# Tuning a minibinder against molybdopterin synthase

The target is the molybdopterin synthase catalytic subunit from Thermodesulfobacteriaceae.

Target sequence: MVFKDYQAYLEKKEELTKKLLGKFGCVVEFNGFVREYDLKGGEVVPAEGMFIKDEVFNYLEDIRKNTIEKFGLIEVIIYHNQGFLKVGDRVTGFAIFAKHRYEAFEALQYLINEVKKYH

Starting binder sequence: DDFDAADYAFELTITDFEPDDGEPSTLTVPVPDPRSPVTKVVIEFAGYELTFDLSDDSGDLPDLSVREVDQ

Predicted structure:
């Protein structure tokens, strides 16, 4: 499940935490934010923000499903922002529900890498 | 002096259900936005080392590497 609304993502996360209780041994959550720095003309300058094209949503469900299948996860949910994001805005949020911590950590590495391809 | 919201570059939360009387262990690590675009953050949890690399100058999400360090 992929969410464009962060509140809906949070509500689903809480729902899954209760519904799947006893099935998972580890939950890993990651939130990434727009950082202060940009490179402009070879200089490090304060960033004015970043722009996320709507096309990112064309890939997120496949990325989610592939991550679940590749690492044998119980569930993954994804929040992603779009459009012009200012410094400090949430770019994305992940919640990974796994049987064991190892596959959750490996899945996070994979998920970050796959999502970044569309930034 | 200027209150830049000391906003995070990222936040990691690990909730681990290793039992002692049935309560989970939760680790939350909010990582502040670094003053330099070149940095690494190492988080150790339950015999794993998670290294977040913020040295990418694009300002995008950190790279993560995972290593088992302790038996």
């Amino acid at each position: 499940m992929v969410f464009k609304d962060y509140q809906a993502y949070l509500e689903k996360k809480e729902e899954l935490t209760k519904k799947l209780l006893g099935k998972f041994g580890c939950v890993v959550e990651f939130n990434g934010f727009v950082r202060e720095y940009d490179l402009k003309g070879g200089e490090v300058v304060p960033a004015e923000g970043m722009f996320i094209k709507d096309e990112v949503f064309n890939y997120l469900e496949d990325i989610r499903k592939n991550t679940i299948e590749k690492f044998g996860l119980i569930e993954v949910i994804i929040y992603h922002n779009q459009g012009f994001l200012k410094v400090g805005d949430r770019v994305t949020g992940f919640a990974i529900f796994a049987k064991h911590r190892y596959e959750a950590f490996e899945a996070l590495q994979y998920l970050i890498n796959e999502v970044k391809k569309y930034h | 002096d200027d209150f830049d919201a000391a906003d995070y570059a990222f936040e990691l939360t690990i909730t681990d259900f290793e039992p002692d009387d049935g309560e989970p262990s939760t680790l939350t690590v909010p990582v502040p936005d670094p003053r330099s675009p070149v940095t690494k953050v190492v988080i150790e949890f339950a015999g794993y080392e998670l290294t977040f690399d913020l040295s990418d100058d694009s300002g995008d999400l950190p790279d993560l590497s995972v290593r088992e360090v302790d038996q």

All structures and outcomes below are a model's predictions, and none has been measured.

## Round 1: Y8→P/F17→L/P34→R

Problem: What does Y8→P/F17→L/P34→R do to the starting binder?

Solution: Predicted binding is about the same. Proline still touches target F33, and leucine keeps the packing against target F24 and G25 and the backbone hydrogen bond to G25. Arginine adds a salt bridge to target E36, with no net gain. The starting design remains the running best.

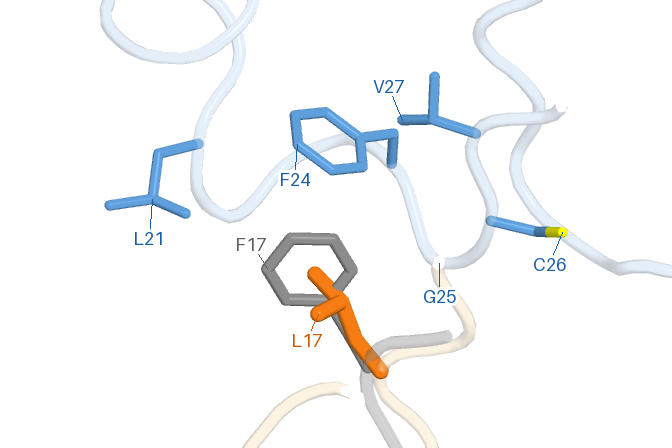
F17→L beside target F24 and G25, with the old side chain gray, the new one orange and target residues blue. Here and below, any dashes link polar atoms that lie close in one sampled model; the text goes by what most predictions agree on, which may be fewer bonds.

## Round 2: F45→Y/F52→I

Problem: How does the binder respond when F45→Y/F52→I replaces two strand phenylalanines?

Solution: Predicted binding is weaker, so the pair is dropped. Tyrosine rests against target R101, but isoleucine loses the old ring's contact with target F30, and binder Y8 and D60 also lose contacts. The missing aromatic packing is a plausible cause, though neither substitution is tested alone.

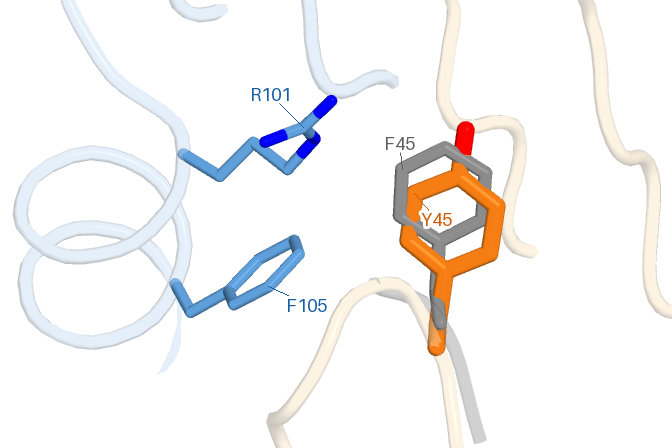
F45→Y with target R101 and F105.

## Round 3: I14→M/A46→D/G59→F

Problem: What follows from I14→M/A46→D/G59→F?

Solution: Predicted binding is much weaker, and the set is discarded. Binder I14 and A46 originally sit against target F105 and R101 respectively, while G59 grazes target R35. The variant cannot be placed reliably, so its contacts offer no explanation.

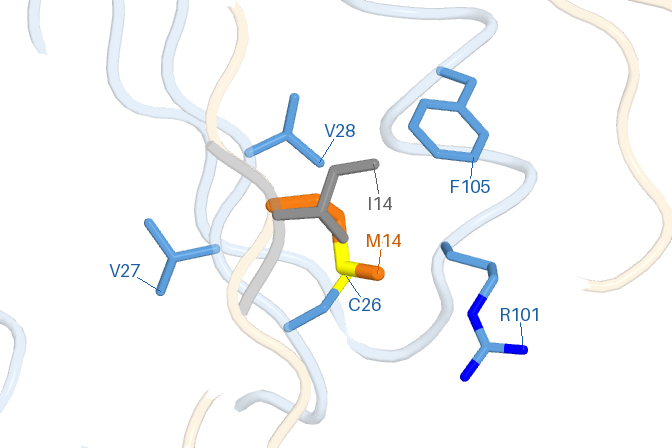
I14→M near target V28, R101 and F105.

## Round 4: L12→M/F17→R/L54→R

Problem: How does L12→M/F17→R/L54→R, which adds two positive charges, fare?

Solution: It makes predicted binding much weaker and is set aside. Methionine gains packing against target V28, but binder R17 stops packing on target G25. In a loop, binder R54 loses leucine's backbone hydrogen bond to target R35 and brings a like charge near it. Repulsion may contribute.

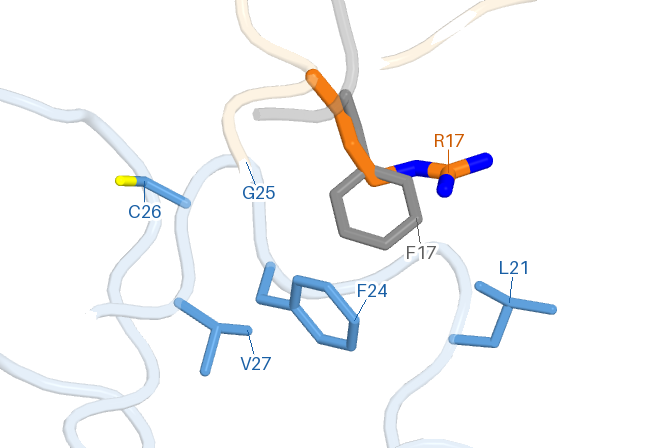
F17→R beside target L21, F24 and G25.

## Round 5: Y8→P/S58→A

Problem: What is the effect of the loop substitutions Y8→P/S58→A?

Solution: Predicted binding hardly moves, and neither is kept. Binder position 58 has no lasting target contact before or after. Proline again stands in for tyrosine against target F33, suggesting that this contact needs no aromatic side chain.

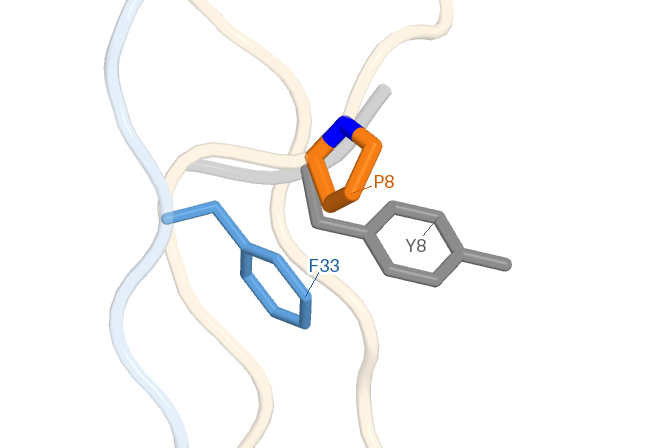
Y8→P next to target F33.

## Round 6: I14→V/R35→Y/F52→M

Problem: Where does I14→V/R35→Y/F52→M leave the binder?

Solution: Predicted binding is far weaker, so the running best stands. Valine keeps target F105 and adds V28, tyrosine meets target E36, and methionine still reaches target F30. These contacts do not explain the drop, although elsewhere binder T13 loses packing with target E29, and binder D60 loses contacts with target R35 and K116.

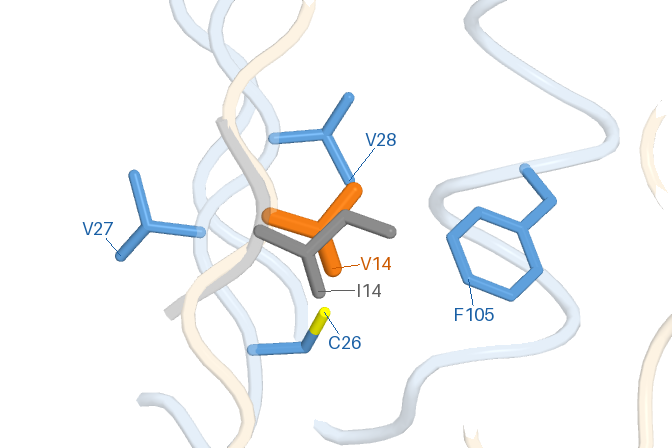
I14→V with target V28 and F105.

## Round 7: L61→Q/V66→R

Problem: What happens when L61→Q/V66→R turns two hydrophobic side chains polar?

Solution: Predicted binding is much weaker, and both are rejected. Binder L61 normally nestles among target G32, V91, T92, K116 and H119, while binder V66 touches target F105. No dependable bound arrangement emerges for the variant, perhaps because polar groups are costly to bury at these sites.

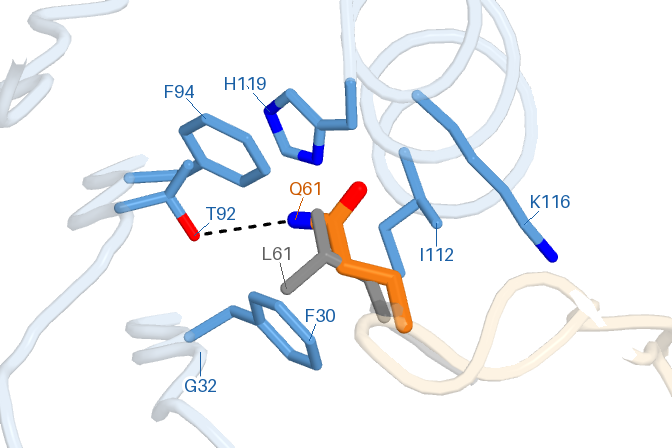
L61→Q among target G32, T92, K116 and H119.

## Round 8: L50→F/F52→Q

Problem: How does L50→F/F52→Q, on the binder's fourth strand, play out?

Solution: The pair gives much weaker predicted binding and is dropped. Phenylalanine preserves leucine's contact with target F105, but glutamine leaves target F30 and only brushes target R35. Binder E18 also loses its salt bridge to target R101. A polar amide is probably a poor replacement for the ring at position 52.

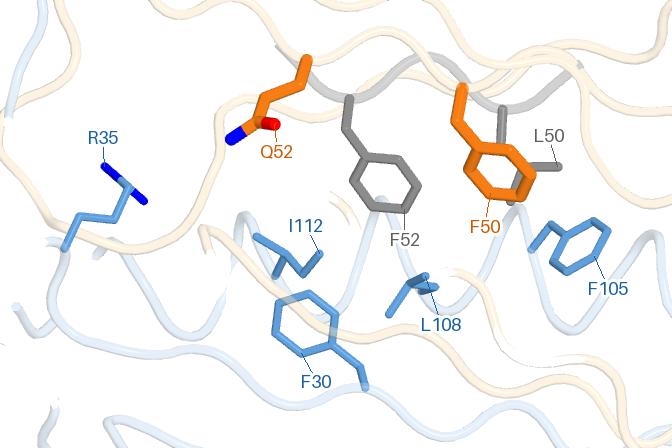
L50→F/F52→Q with target F30, R35 and F105.

## Round 9: P34→D/D60→T

Problem: What comes of adding one loop aspartate and removing another through P34→D/D60→T?

Solution: Predicted binding is essentially unchanged, and the running best stays. Binder position 34 still only grazes target Y37. Threonine trades aspartate's contacts with target R35, K116 and H119 for packing on target M50, so those contacts appear replaceable here.

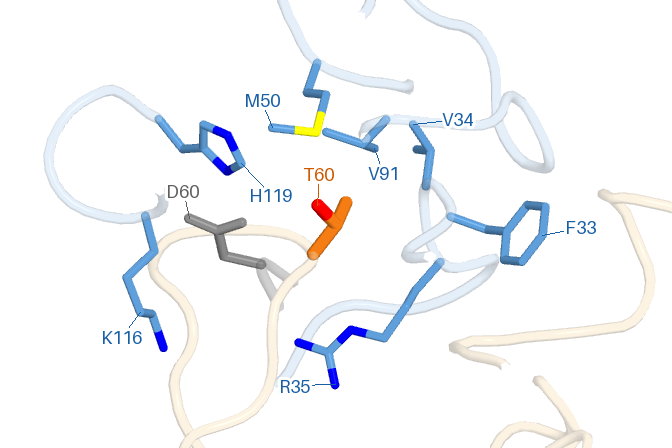
D60→T near target R35, M50, K116 and H119.

## Round 10: L50→H/L54→S

Problem: What does replacing two leucines with L50→H/L54→S do?

Solution: Predicted binding becomes far weaker, and neither is retained. Binder L50 originally lies against target F105, and binder L54 against target R35. Losing their hydrophobic bulk may matter, but the variant's placement is too uncertain to tell.

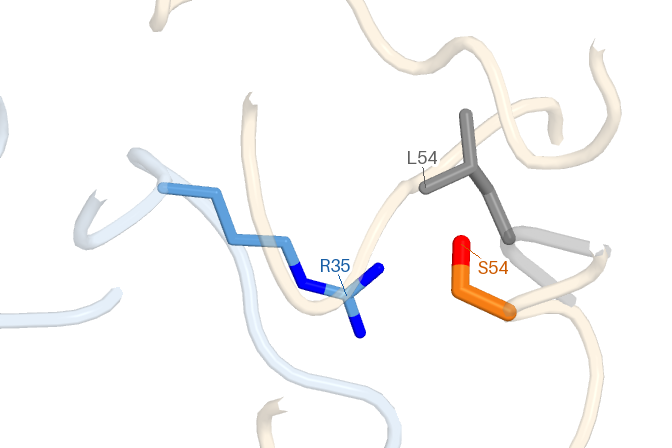
L54→S beside target R35.

## Round 11: R35→F/L50→I

Problem: How does the binder take R35→F/L50→I?

Solution: Predicted binding is weaker, so the running best holds. Phenylalanine loses arginine's faint contact with target Y37. Isoleucine still meets target F105, but binder Y8 and F52 come away from target F33 and F30 respectively. The cost may therefore be indirect.

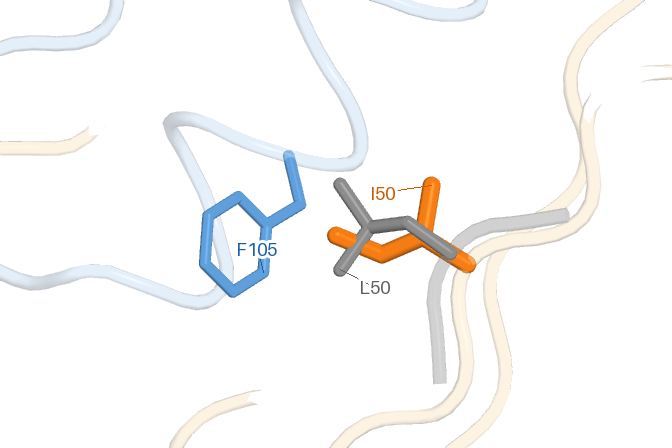
L50→I next to target F105.

## Round 12: E11→F/D33→Y/L50→I

Problem: What results from E11→F/D33→Y/L50→I, which swaps two acids for aromatics?

Solution: Much weaker predicted binding rules the set out. In the running best, binder E11 pairs its backbone with target N31, binder D33 hydrogen bonds to the backbone of target E36, and binder L50 touches target F105. Without a trustworthy structure for the variant, the cause stays open.

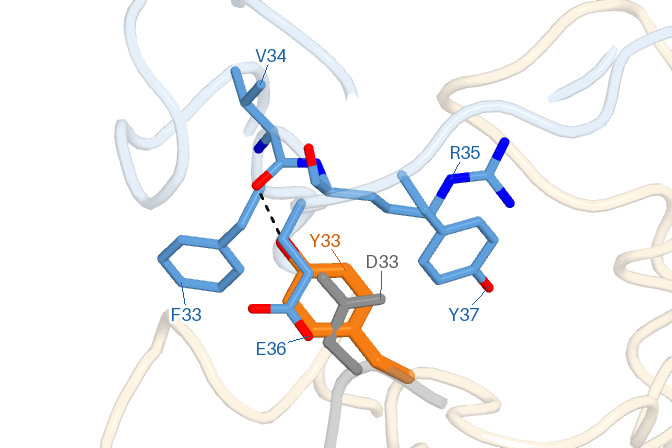
D33→Y alongside target R35, E36 and Y37.

## Round 13: F17→Y/D33→S/D56→G

Problem: How does F17→Y/D33→S/D56→G compare with the running best?

Solution: Predicted binding is about level, and nothing carries forward. Tyrosine keeps phenylalanine's contacts. Serine removes a negative charge near target E36 and hydrogen bonds to the backbones of target E36 and Y37. Glycine exchanges a salt bridge with target K116 for a backbone hydrogen bond to target R35. Gains and losses may cancel.

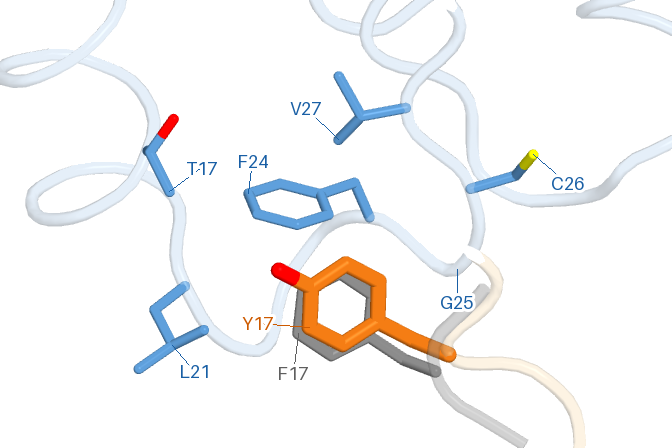
F17→Y with target L21, F24 and G25.

## Round 14: F10→A/F17→V/L64→E

Problem: What do the strand substitutions F10→A/F17→V/L64→E produce?

Solution: Predicted binding is much weaker, and they are discarded. Alanine still touches target F30, and valine target F24 and G25, though both are smaller than phenylalanine. Glutamate gains hydrogen bonds with target Q109 but loses leucine's contact with target I112. Reduced hydrophobic bulk and a charge beside target L108 could both hurt.

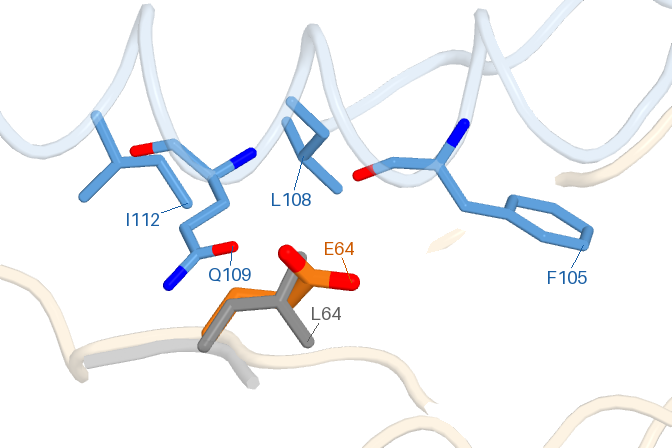
L64→E near target L108, Q109 and I112.

## Round 15: D20→E/D33→S

Problem: What happens when D20→E/D33→S replaces two loop aspartates?

Solution: Predicted binding is stronger, and this becomes the running best. Binder position 20 has no stable target contact either way. Serine keeps the hydrogen bond to target E36's backbone, adds one to target Y37's, and removes the like charge beside E36. Relieved repulsion is a reasonable explanation, though D33→S is never tested alone and brings no net gain with its round 13 partners.

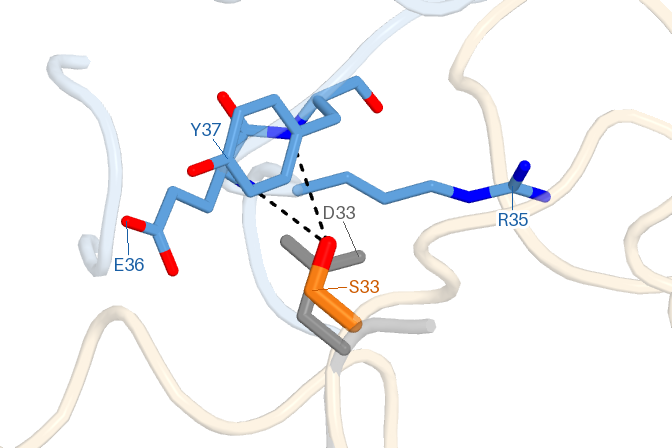
D33→S alongside target R35, E36 and Y37.

## Round 16: Y48→V/L61→R

Problem: How does Y48→V/L61→R affect the new running best?

Solution: Predicted binding is far weaker, and the pair is rejected. The model finds no convincing placement. Valine probably cannot span target R101, Y102 and F105 as tyrosine does, and arginine would bring positive charge into leucine's niche beside target K116.

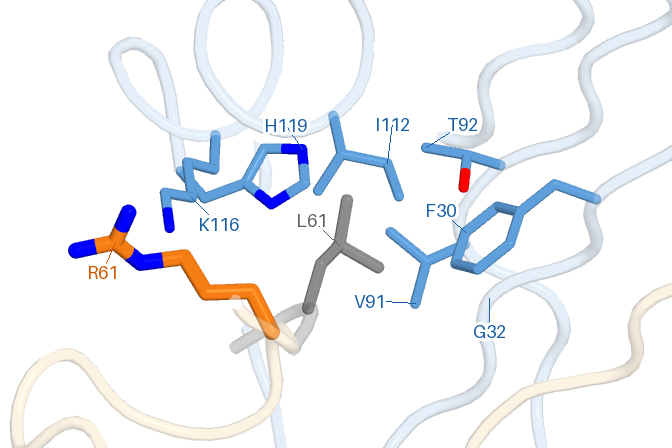
L61→R among target V91, T92, K116 and H119.

## Round 17: A6→D/D60→S

Problem: What do the loop substitutions A6→D/D60→S bring?

Solution: They leave predicted binding weaker and are dropped. Aspartate loses alanine's glancing contacts, including target E36. Serine gives up hydrogen bonds to target R35 and H119 and, unlike threonine in round 9, does not pack on target M50. Either substitution could be responsible.

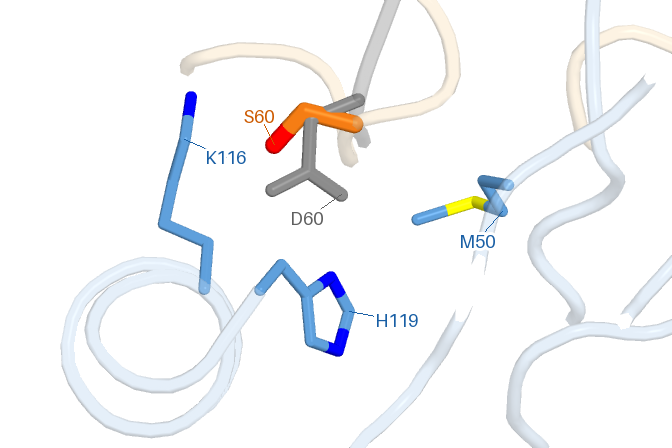
D60→S with target M50, K116 and H119.

## Round 18: A6→D/T15→I/L61→P

Problem: How does A6→D/T15→I/L61→P turn out?

Solution: Predicted binding is weaker, and the running best stays. Aspartate again has no lasting contact, while isoleucine keeps its backbone bond to target V27 and adds packing there. Proline retains target K116 and H119 but swaps G32, V91 and T92 for F30 and I112. Binder D60 stops packing on target M50 and H119. A reshaped loop may be the cost, though A6→D could also contribute.

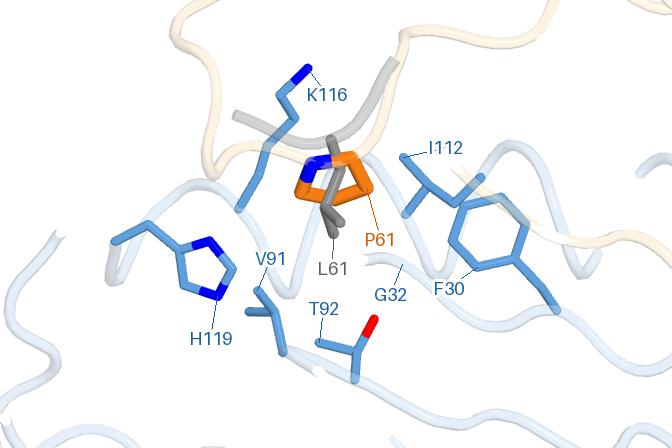
L61→P among target F30, I112, K116 and H119.

## Round 19: T13→R/A46→Q/S58→A

Problem: What does T13→R/A46→Q/S58→A do to the running best?

Solution: Predicted binding is stronger, and all three are kept. Arginine preserves threonine's backbone bond and packing with target E29 and adds a salt bridge to it. Binder Q46 keeps its packing on target R101 and gains a backbone hydrogen bond to it, while binder A58 gains one to target K116. Charge pairing plausibly helps, but no substitution is isolated, and S58→A is also part of the neutral round 5.

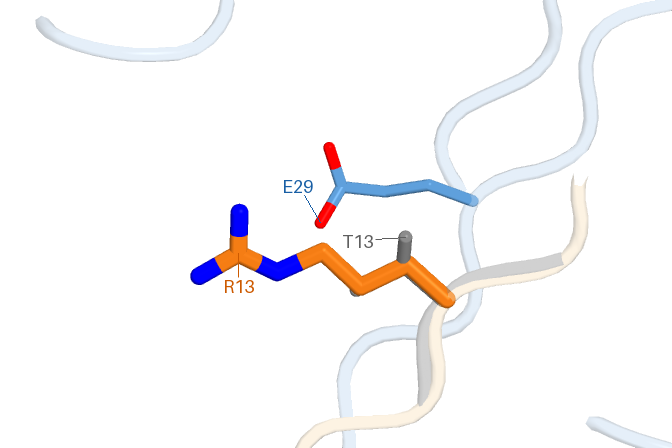
T13→R next to target E29.

## The resulting design

The best design overall carries T13→R/D20→E/D33→S/A46→Q/S58→A, and its predicted binding is stronger than the starting binder's.

Final sequence: DDFDAADYAFELRITDFEPEDGEPSTLTVPVPSPRSPVTKVVIEFQGYELTFDLSDDAGDLPDLSVREVDQ

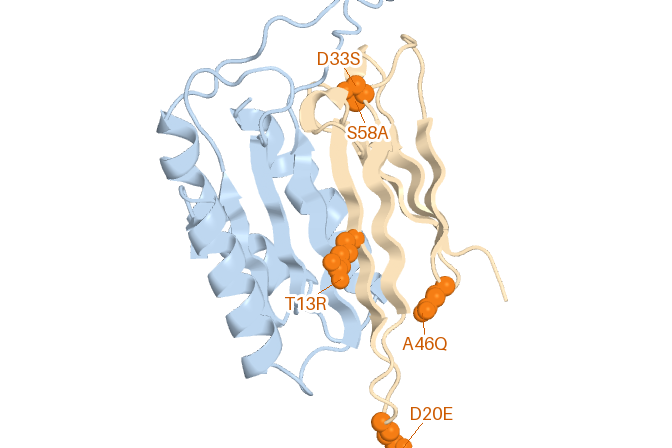
The whole final complex, with the target pale blue, the binder pale orange and side chains that differ from the start as orange spheres.

## What this target wants

The predictions favor a binder strand whose positions 9, 11, 13, 15 and 17 pair backbone to backbone with target F33, N31, E29, V27 and G25. Around it, they favor hydrophobic or aromatic side chains: binder F10 against target F30; binder I14, Y48, L50 and V66 around target F105; binder L64 against target L108; and binder L61 beside target T92, K116 and H119. Binder position 17 appears to accept leucine or tyrosine, and position 8 proline.

They also favor matched charges: binder R13 opposite target E29, binder D16 and D63 opposite target R101 and K116, and a small, neutral hydrogen bonder at binder position 33 beside target E36.

Because the substitutions come in groups, the cautions are inferences. The predictions argue against polar or charged residues at binder positions 50, 61, 64 and 66, against replacing binder F52, and against a positive charge at binder position 54, next to target R35.